Nanobody substitutions against an archaeal MoaD/ThiS family protein

The target is a MoaD/ThiS family protein from a Desulfurococcaceae archaeon: MVKVRVTYIGSLADVLGLHTEVIEISSDNAVITVGELIKFLCLTRPSFKTFMGSVPLLHVFIDDKEASASDTLKEGDKVTLMPPLYEGG

The starting binder is a nanobody, numbered sequentially: QVQLQESGGGLVQAGGSLRLSCAASGNILSNYIFGWYRQAPGKEREFVAGISSTATASADSVKGRFTISRDNAKNTVYLQMNSLKPEDTAVYYCAALGASDSGIYWGQGTQVTVSS

Here is the predicted structure of the unmutated complex.
Amino acid sequence: MVKVRVTYIGSLADVLGLHTEVIEISSDNAVITVGELIKFLCLTRPSFKTFMGSVPLLHVFIDDKEASASDTLKEGDKVTLMPPLYEGG
Amino acid sequence: QVQLQESGGGLVQAGGSLRLSCAASGNILSNYIFGWYRQAPGKEREFVAGISSTATASADSVKGRFTISRDNAKNTVYLQMNSLKPEDTAVYYCAALGASDSGIYWGQGTQVTVSS
Repeated sequence: MVKVRVTYIGSLADVLGLHTEVIEISSDNAVITVGELIKFLCLTRPSFKTFMGSVPLLHVFIDDKEASASDTLKEGDKVTLMPPLYEGG
Repeated sequence: QVQLQESGGGLVQAGGSLRLSCAASGNILSNYIFGWYRQAPGKEREFVAGISSTATASADSVKGRFTISRDNAKNTVYLQMNSLKPEDTAVYYCAALGASDSGIYWGQGTQVTVSS
């Protein structure tokens, strides 16, 4: 059982109507990846899936360090999801 | 394209058990994940349980009573529902999430009615 606190930044929070939640995931090896977390969020929140399709990428941080889909999560990790900011010309 | 067909719903007495099946067909890859949702009259559709190749998650309201599982050889996902309560009465929907830019595929739903 892995509990992760997920925080949504900016327009992502607006689309979902919440800024943070705790998600519980059961795994045989008690370890899940960032990629698996994202898939479960898409499953639990269809509007999150729609938002993912509307941006070129989503930045993921574990305890303030940027992470990739293959990085693992542990019990009590804090995950921040941040959509890209605009780039000036 | 993925197609989903639920079955196994019906009428059951409180305290009873029921197993729902979701048969999936089409282009199903090993990294697809599946879920069960339910919608009671007058309420929004809510997440019940989900399963990936390595992990599961379930809503707090069904933890300890419902178990999601899958049989990859049959491309079928199951929801074993035990200790059923009248408040579990709803239409239950199967859903699948495929490759990264695919939408969510939905089944037609199967009615579960729990009588006292």

All structures and outcomes here are computational predictions, and none has been measured.

Q: Step 1 is T56S, in CDR2. The binder's Thr56 forms a backbone-to-backbone hydrogen bond with target Ser26. What does serine do here?

A: Predicted binding is unchanged, and the starting design remains the incumbent. Ser56 makes the same bond, which probably has little need of threonine's methyl group.

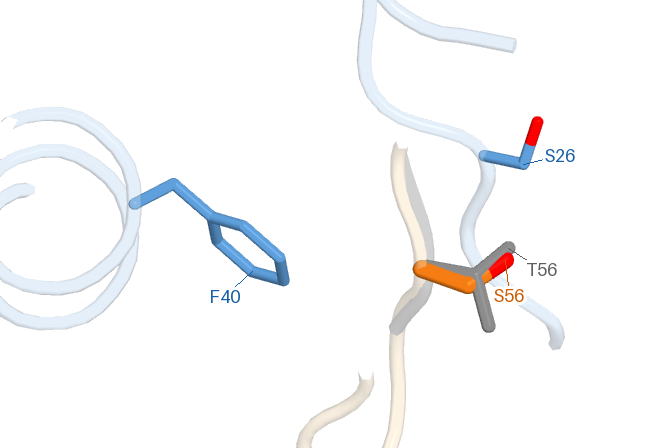
T56S near target Ser26 and Phe40, with the old side chain gray, the new one orange and target residues blue. Only one of the repeated predictions is pictured each time, with dashes for its possible hydrogen bonds; the text follows the consensus of the predictions, so the two can differ.

Q: Step 2 is S100N, in CDR3, where the backbone of the binder's Ser100 hydrogen-bonds to target Lys49. How does asparagine compare?

A: The substitution is predicted to be harmless, but is not kept. Asn100 has no steady target contact, so the original bond seems dispensable.

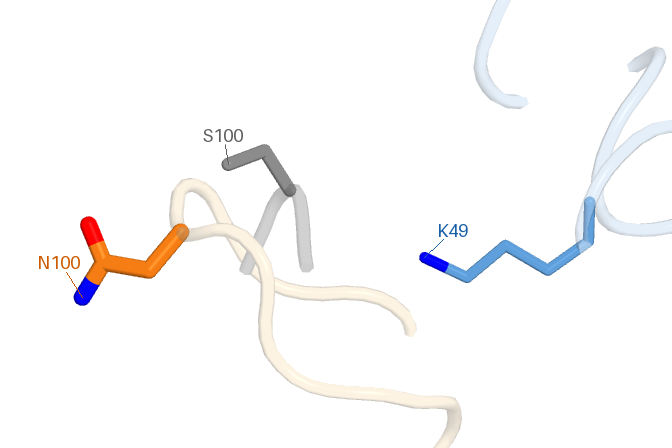
S100N beside target Lys49.

Q: Step 3 is S52I/S58T, both in CDR2. The binder's Ser52 rests against target Phe40, while Ser58 has no steady contact. What happens?

A: The pair outperforms the start in silico and becomes the incumbent. Ile52 reaches Lys39, Phe40 and Leu43 on a target helix, and Thr58 makes no lasting contact. Added hydrophobic packing may outweigh the loss of hydrogen bonds from binder Asn31 to target Lys39 and binder Thr54 to target Glu36, though this step cannot separate the substitutions.

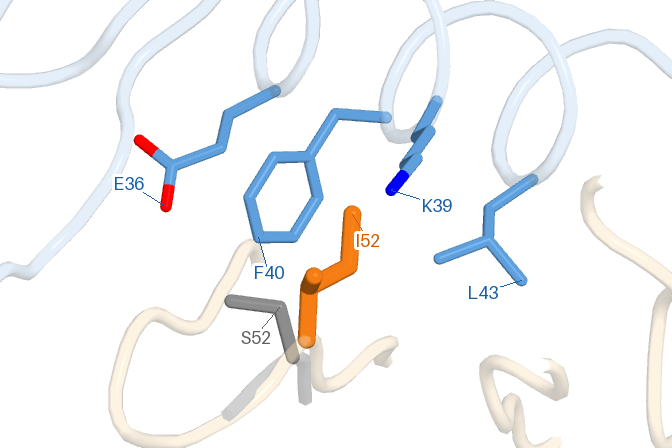
S52I among target Glu36, Lys39, Phe40 and Leu43.

Q: Step 4 is I52S, with Thr58 left in place. The binder's Ile52 touches target Lys39, Phe40 and Leu43. How does serine fare?

A: Predicted binding is greatly reduced, so Ile52 stays. Ser52 retains only the Phe40 contact, and although it and binder Thr54 gain hydrogen bonds to target Glu36, these apparently cannot replace the nonpolar packing. This points to Ile52 as the source of the gain in step 3.

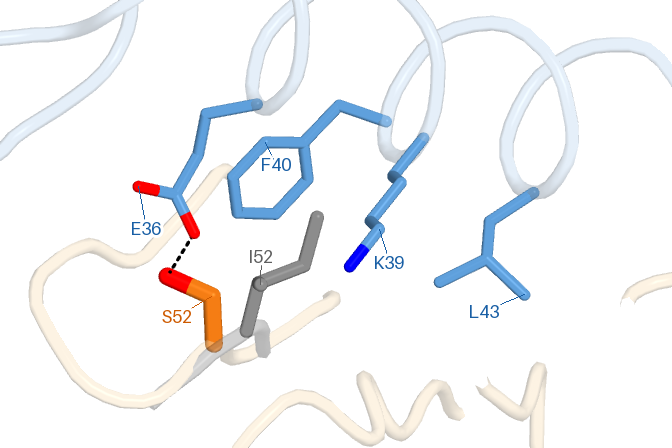
I52S among target Glu36, Lys39, Phe40 and Leu43.

Q: Step 5 is F34I/L97I. The binder's Phe34, in CDR1, only grazes target Leu43, while Leu97, in CDR3, lies against target Cys42, Leu43 and Lys49. What do two isoleucines do?

A: The variant is a poorer predicted binder and is dropped. Ile34 still grazes Leu43, Ile97 loses Cys42, and binder Ile104 comes away from Lys49. Branching nearer the backbone may fit position 97 less well, but either substitution could be responsible.

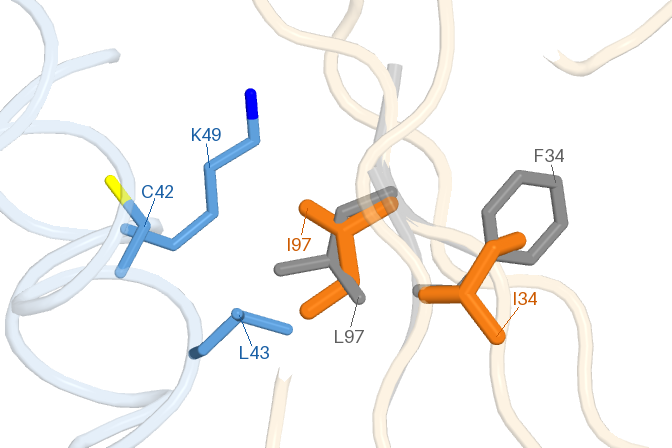
L97I and F34I, with target Cys42, Leu43 and Lys49.

Q: Step 6 is I52S/A57L. The binder's Ile52 covers target Lys39, Phe40 and Leu43, and Ala57, also in CDR2, touches Phe40. How does this combination compare?

A: It is predicted to bind better and becomes the incumbent, with Thr58 carried along. Leu57 spans target Ile23, Ile25 and Phe40, while Ser52 contacts Phe40 and hydrogen-bonds to Glu36. This design differs from the step 4 variant only by A57L, so leucine earns the credit, probably by filling a hydrophobic patch between the target's strand and helix that alanine is too short to cover.

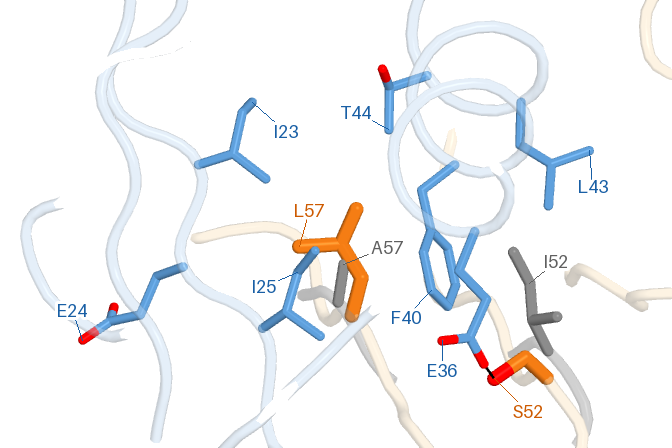
I52S and A57L, with target residues including Ile23, Ile25, Glu36 and Phe40.

Q: Step 7 is F34L alone. The binder's Phe34 has only a glancing contact with target Leu43. What is the effect?

A: The substitution is predicted to be harmful and is discarded. Leu34 has no steady target contact, and the backbone of binder Gly98 loses a hydrogen bond to target Lys39. The aromatic ring may support the nanobody's own loops, an indirect role that target contacts would hardly reveal.

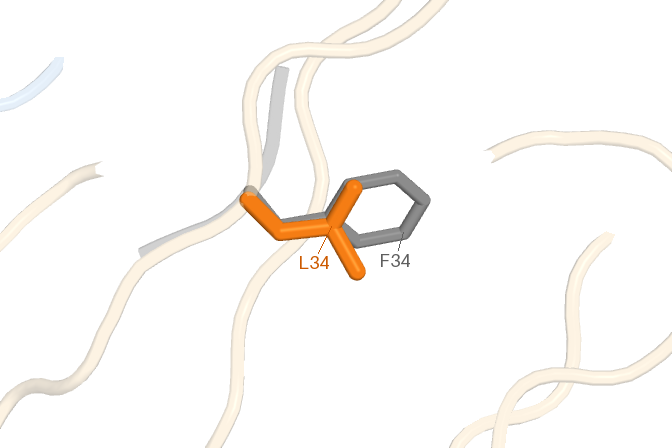
F34L, with no target residue near enough to be drawn.

Q: Step 8 is I104M, in CDR3. The binder's Ile104 leans on target Lys49. What does methionine change?

A: Predicted binding is improved, and Met104 joins the incumbent. It packs against target Leu43 instead of Lys49. Its longer, flexible side chain plausibly completes a hydrophobic cluster around that leucine, which binder Ile33, Tyr37, Phe47 and Leu97 also touch.

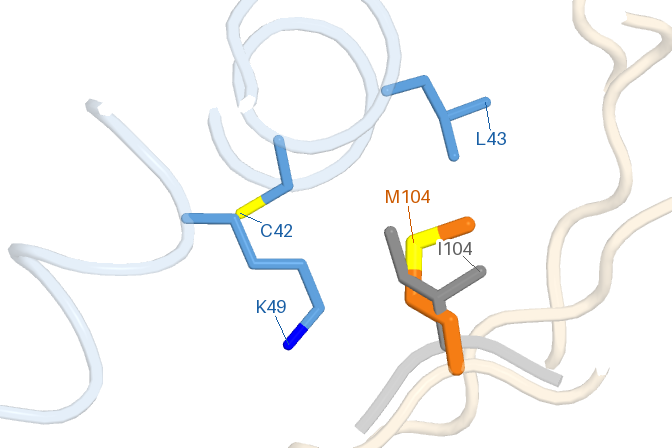
I104M near target Cys42, Leu43 and Lys49.

Q: Step 9 is F34M/A99L. The binder's Phe34 brushes target Leu43, and Ala99, in CDR3, has no steady contact. How does the pair perform?

A: It badly underperforms the incumbent in silico. Met34 still brushes Leu43. Target Lys39 gains hydrogen bonds to the backbones of binder Leu99 and Asp101 but loses the one to Asn31. Changed loop packing could be the cause, though neither substitution is isolated here.

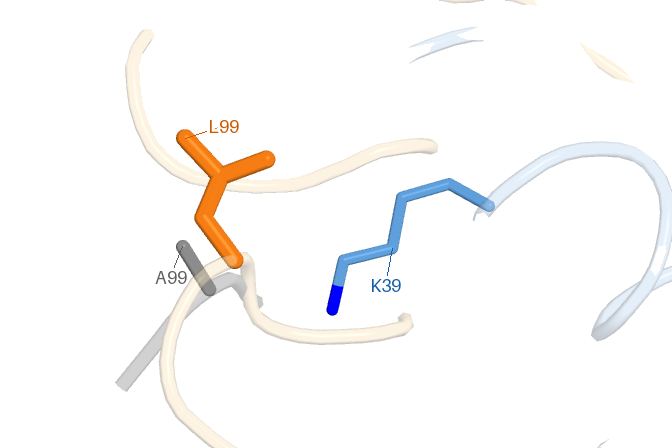
A99L beside target Lys39.

Q: Step 10 is F34M/L57Y. The binder's Phe34 just reaches target Leu43, and its Leu57 sits against target Ile25 and Phe40. What follows?

A: This variant is predicted to bind far worse and is set aside. The pose shifts, with Tyr57 meeting the target's own Leu57, His59 and Pro84 and hydrogen-bonding to His59 and the Leu85 backbone. Tyrosine may be too bulky for the original patch, although Met34 could share the blame.

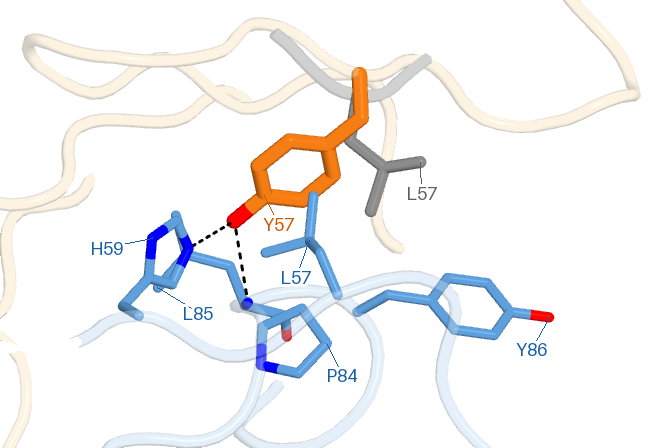
L57Y with target Leu57, His59, Pro84, Leu85 and Tyr86, the earlier binder overlaid on the variant's pose.

Q: Step 11 is I33V/S102V. The binder's Ile33, in CDR1, contacts target Lys39 and Leu43, and the backbone of Ser102, in CDR3, hydrogen-bonds to target Lys49. What do two valines do?

A: Predicted binding is essentially unchanged, and the incumbent stands. Both positions keep their contacts. Valine seems large enough at 33, and the backbone bond at 102 does not require a serine hydroxyl.

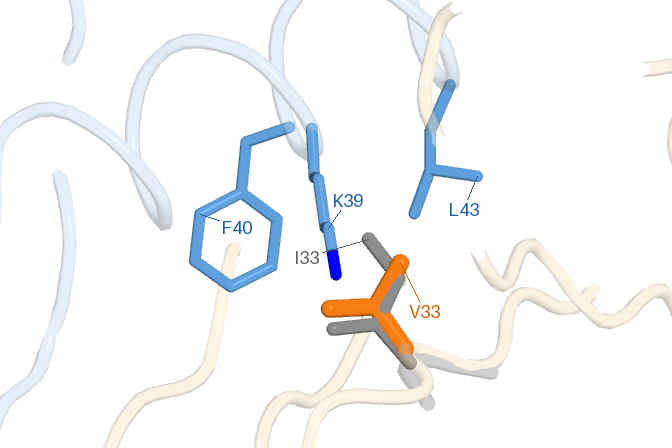
I33V near target Lys39, Phe40 and Leu43.

Q: Step 12 is A99L alone. The binder's Ala99 has no lasting contact with the target. How does a larger side chain fare?

A: The result is a poorer predicted binder, so Ala99 stays. Leu99 packs against target Lys39, which loses its bond to the binder's Asn31 backbone, suggesting crowding around the lysine. The drop is smaller than in step 9, so F34M probably added to the harm there.

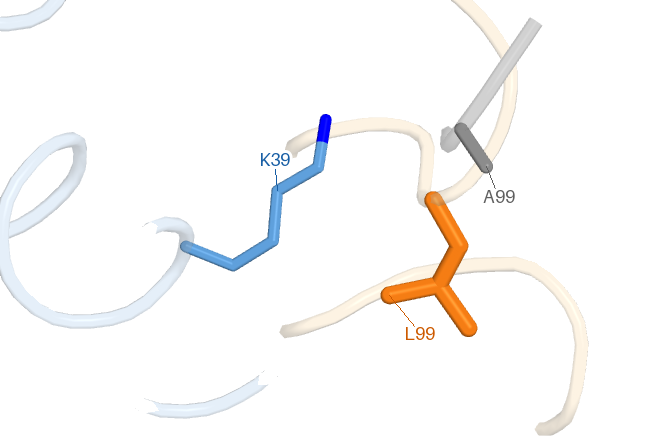
A99L next to target Lys39.

Q: Step 13 is I33V alone. The binder's Ile33 rests on target Lys39 and Leu43. What comes of removing one carbon?

A: It is predicted to be harmless, with no gain to warrant keeping it. Val33 touches both residues, although binder Leu57 slips off target Ile25. Either branched hydrophobic side chain appears adequate at 33.

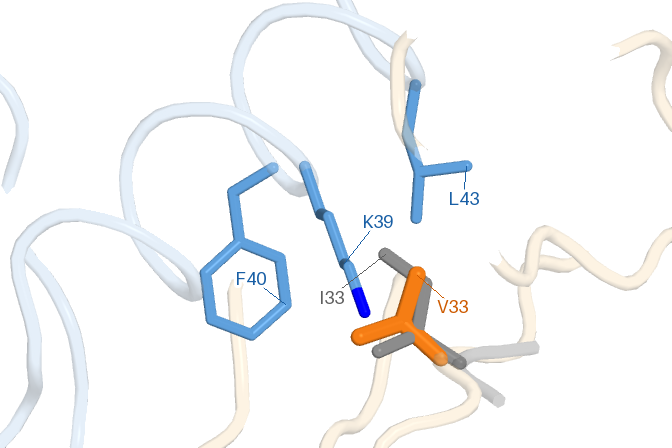
I33V with target Lys39, Phe40 and Leu43.

Q: Step 14 is A99L/S102V. The binder's Ala99 lacks a steady contact, and Ser102 bonds through its backbone to target Lys49. What do the substitutions do together?

A: Predicted binding is reduced, and neither is kept. Val102 preserves its bond, while the Leu99 backbone bonds to target Lys39 and binder Asn31 again lets go. The outcome resembles that of A99L alone, making leucine the likely cause.

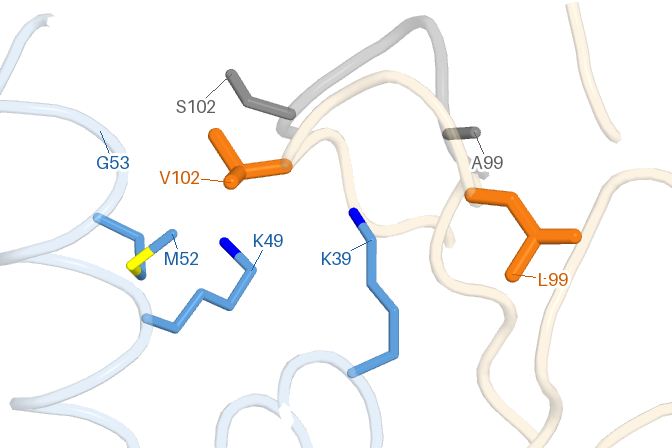
S102V and A99L, with target Lys39, Lys49, Met52 and Gly53.

Q: Step 15 is G35D/A55L. The binder's Gly35, in CDR1, skims target Leu43, and Ala55, in CDR2, fits against target Ser27 and Phe40. What is the outcome?

A: The pair is predicted to be very harmful and is rejected. The model cannot place the binder with confidence, so no contacts explain the result. A charge near Leu43 or extra bulk at 55 could each be at fault.

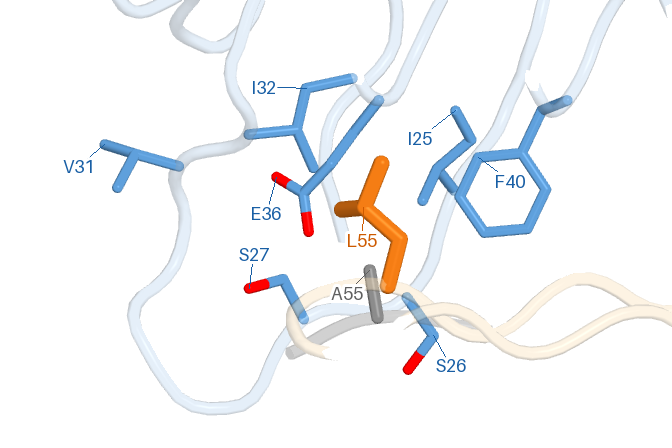
A55L near target Ser27, Ile32, Glu36 and Phe40, with the variant overlaid on the earlier design's pose.

Q: Step 16 is T54Y, in CDR2. The binder's Thr54 hydrogen-bonds to target Glu36 and has a backbone bond with target Ser27. How does tyrosine compare?

A: It is a much poorer predicted binder, and Thr54 stays. Tyr54 merely packs against Glu36, the pose shifts, and binder Leu97 loses target Lys39 and Leu43. A large side chain probably cannot fit where the short threonine makes its bonds.

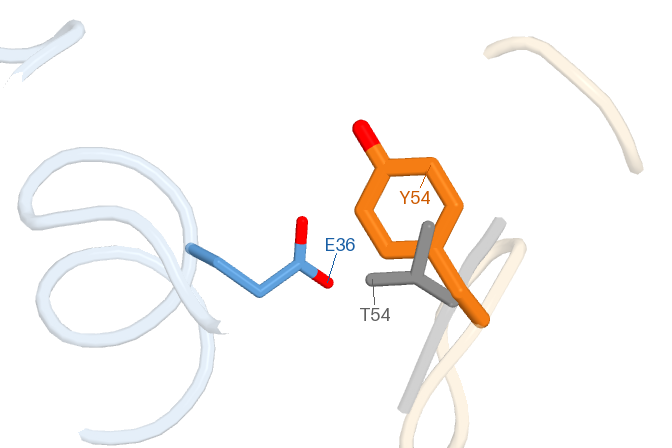
T54Y beside target Glu36.

Q: Step 17 is T54K/L57Y. The binder's Thr54 bonds with target Ser27 and Glu36, and its Leu57 covers target Ile25 and Phe40. What happens?

A: The variant underperforms by a wide margin in silico and is dropped. It adopts a different pose, in which Lys54, rather than pairing with Glu36, meets target Glu66, Ala67 and Ser68. Tyr57 lands by target His59 and Leu85, as in step 10. That repetition suggests tyrosine disfavors the original site, though neither substitution is tested alone.

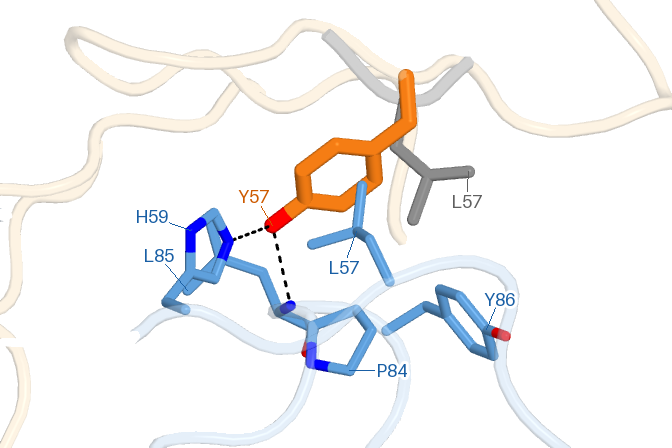
L57Y near target Leu57, His59, Pro84, Leu85 and Tyr86, with the earlier binder overlaid on the variant's pose.

The best design is the incumbent from step 8, carrying A57L/S58T/I104M. It has a confidently modelled interface and is predicted to bind far better than the start.

Its sequence is: QVQLQESGGGLVQAGGSLRLSCAASGNILSNYIFGWYRQAPGKEREFVAGISSTATLTADSVKGRFTISRDNAKNTVYLQMNSLKPEDTAVYYCAALGASDSGMYWGQGTQVTVSS

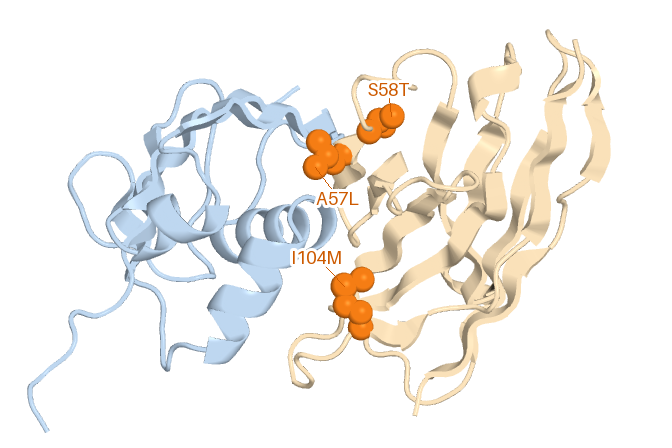
The final complex, with the target pale blue, the binder pale orange and side chains that differ from the start as orange spheres.

The predictions favor hydrophobic coverage of the target's Phe40 and Leu43. On the binder, this means leucine at 57 to span target Ile25 and Phe40, with Met104, Leu97, Tyr37, Phe47 and isoleucine or valine at 33 gathered around target Leu43. Isoleucine at 52 helps alongside Ala57 but is untested with Leu57, and Thr58 has no demonstrated benefit.

Around this core, the favored design uses small polar residues, Ser52 and Thr54, to hydrogen-bond to target Glu36, and framework Lys63 forms a salt bridge with target Glu24. Binder positions 56 and 102 bond through their backbones and tolerate the replacements tried, as does position 100.

The predictions argue against replacing the binder's Phe34, despite its minimal target contact, and against leucine at 99 or tyrosine at 54. Tyrosine at 57, lysine at 54, isoleucine at 97 and G35D/A55L also look unfavorable, although that evidence comes only from paired substitutions.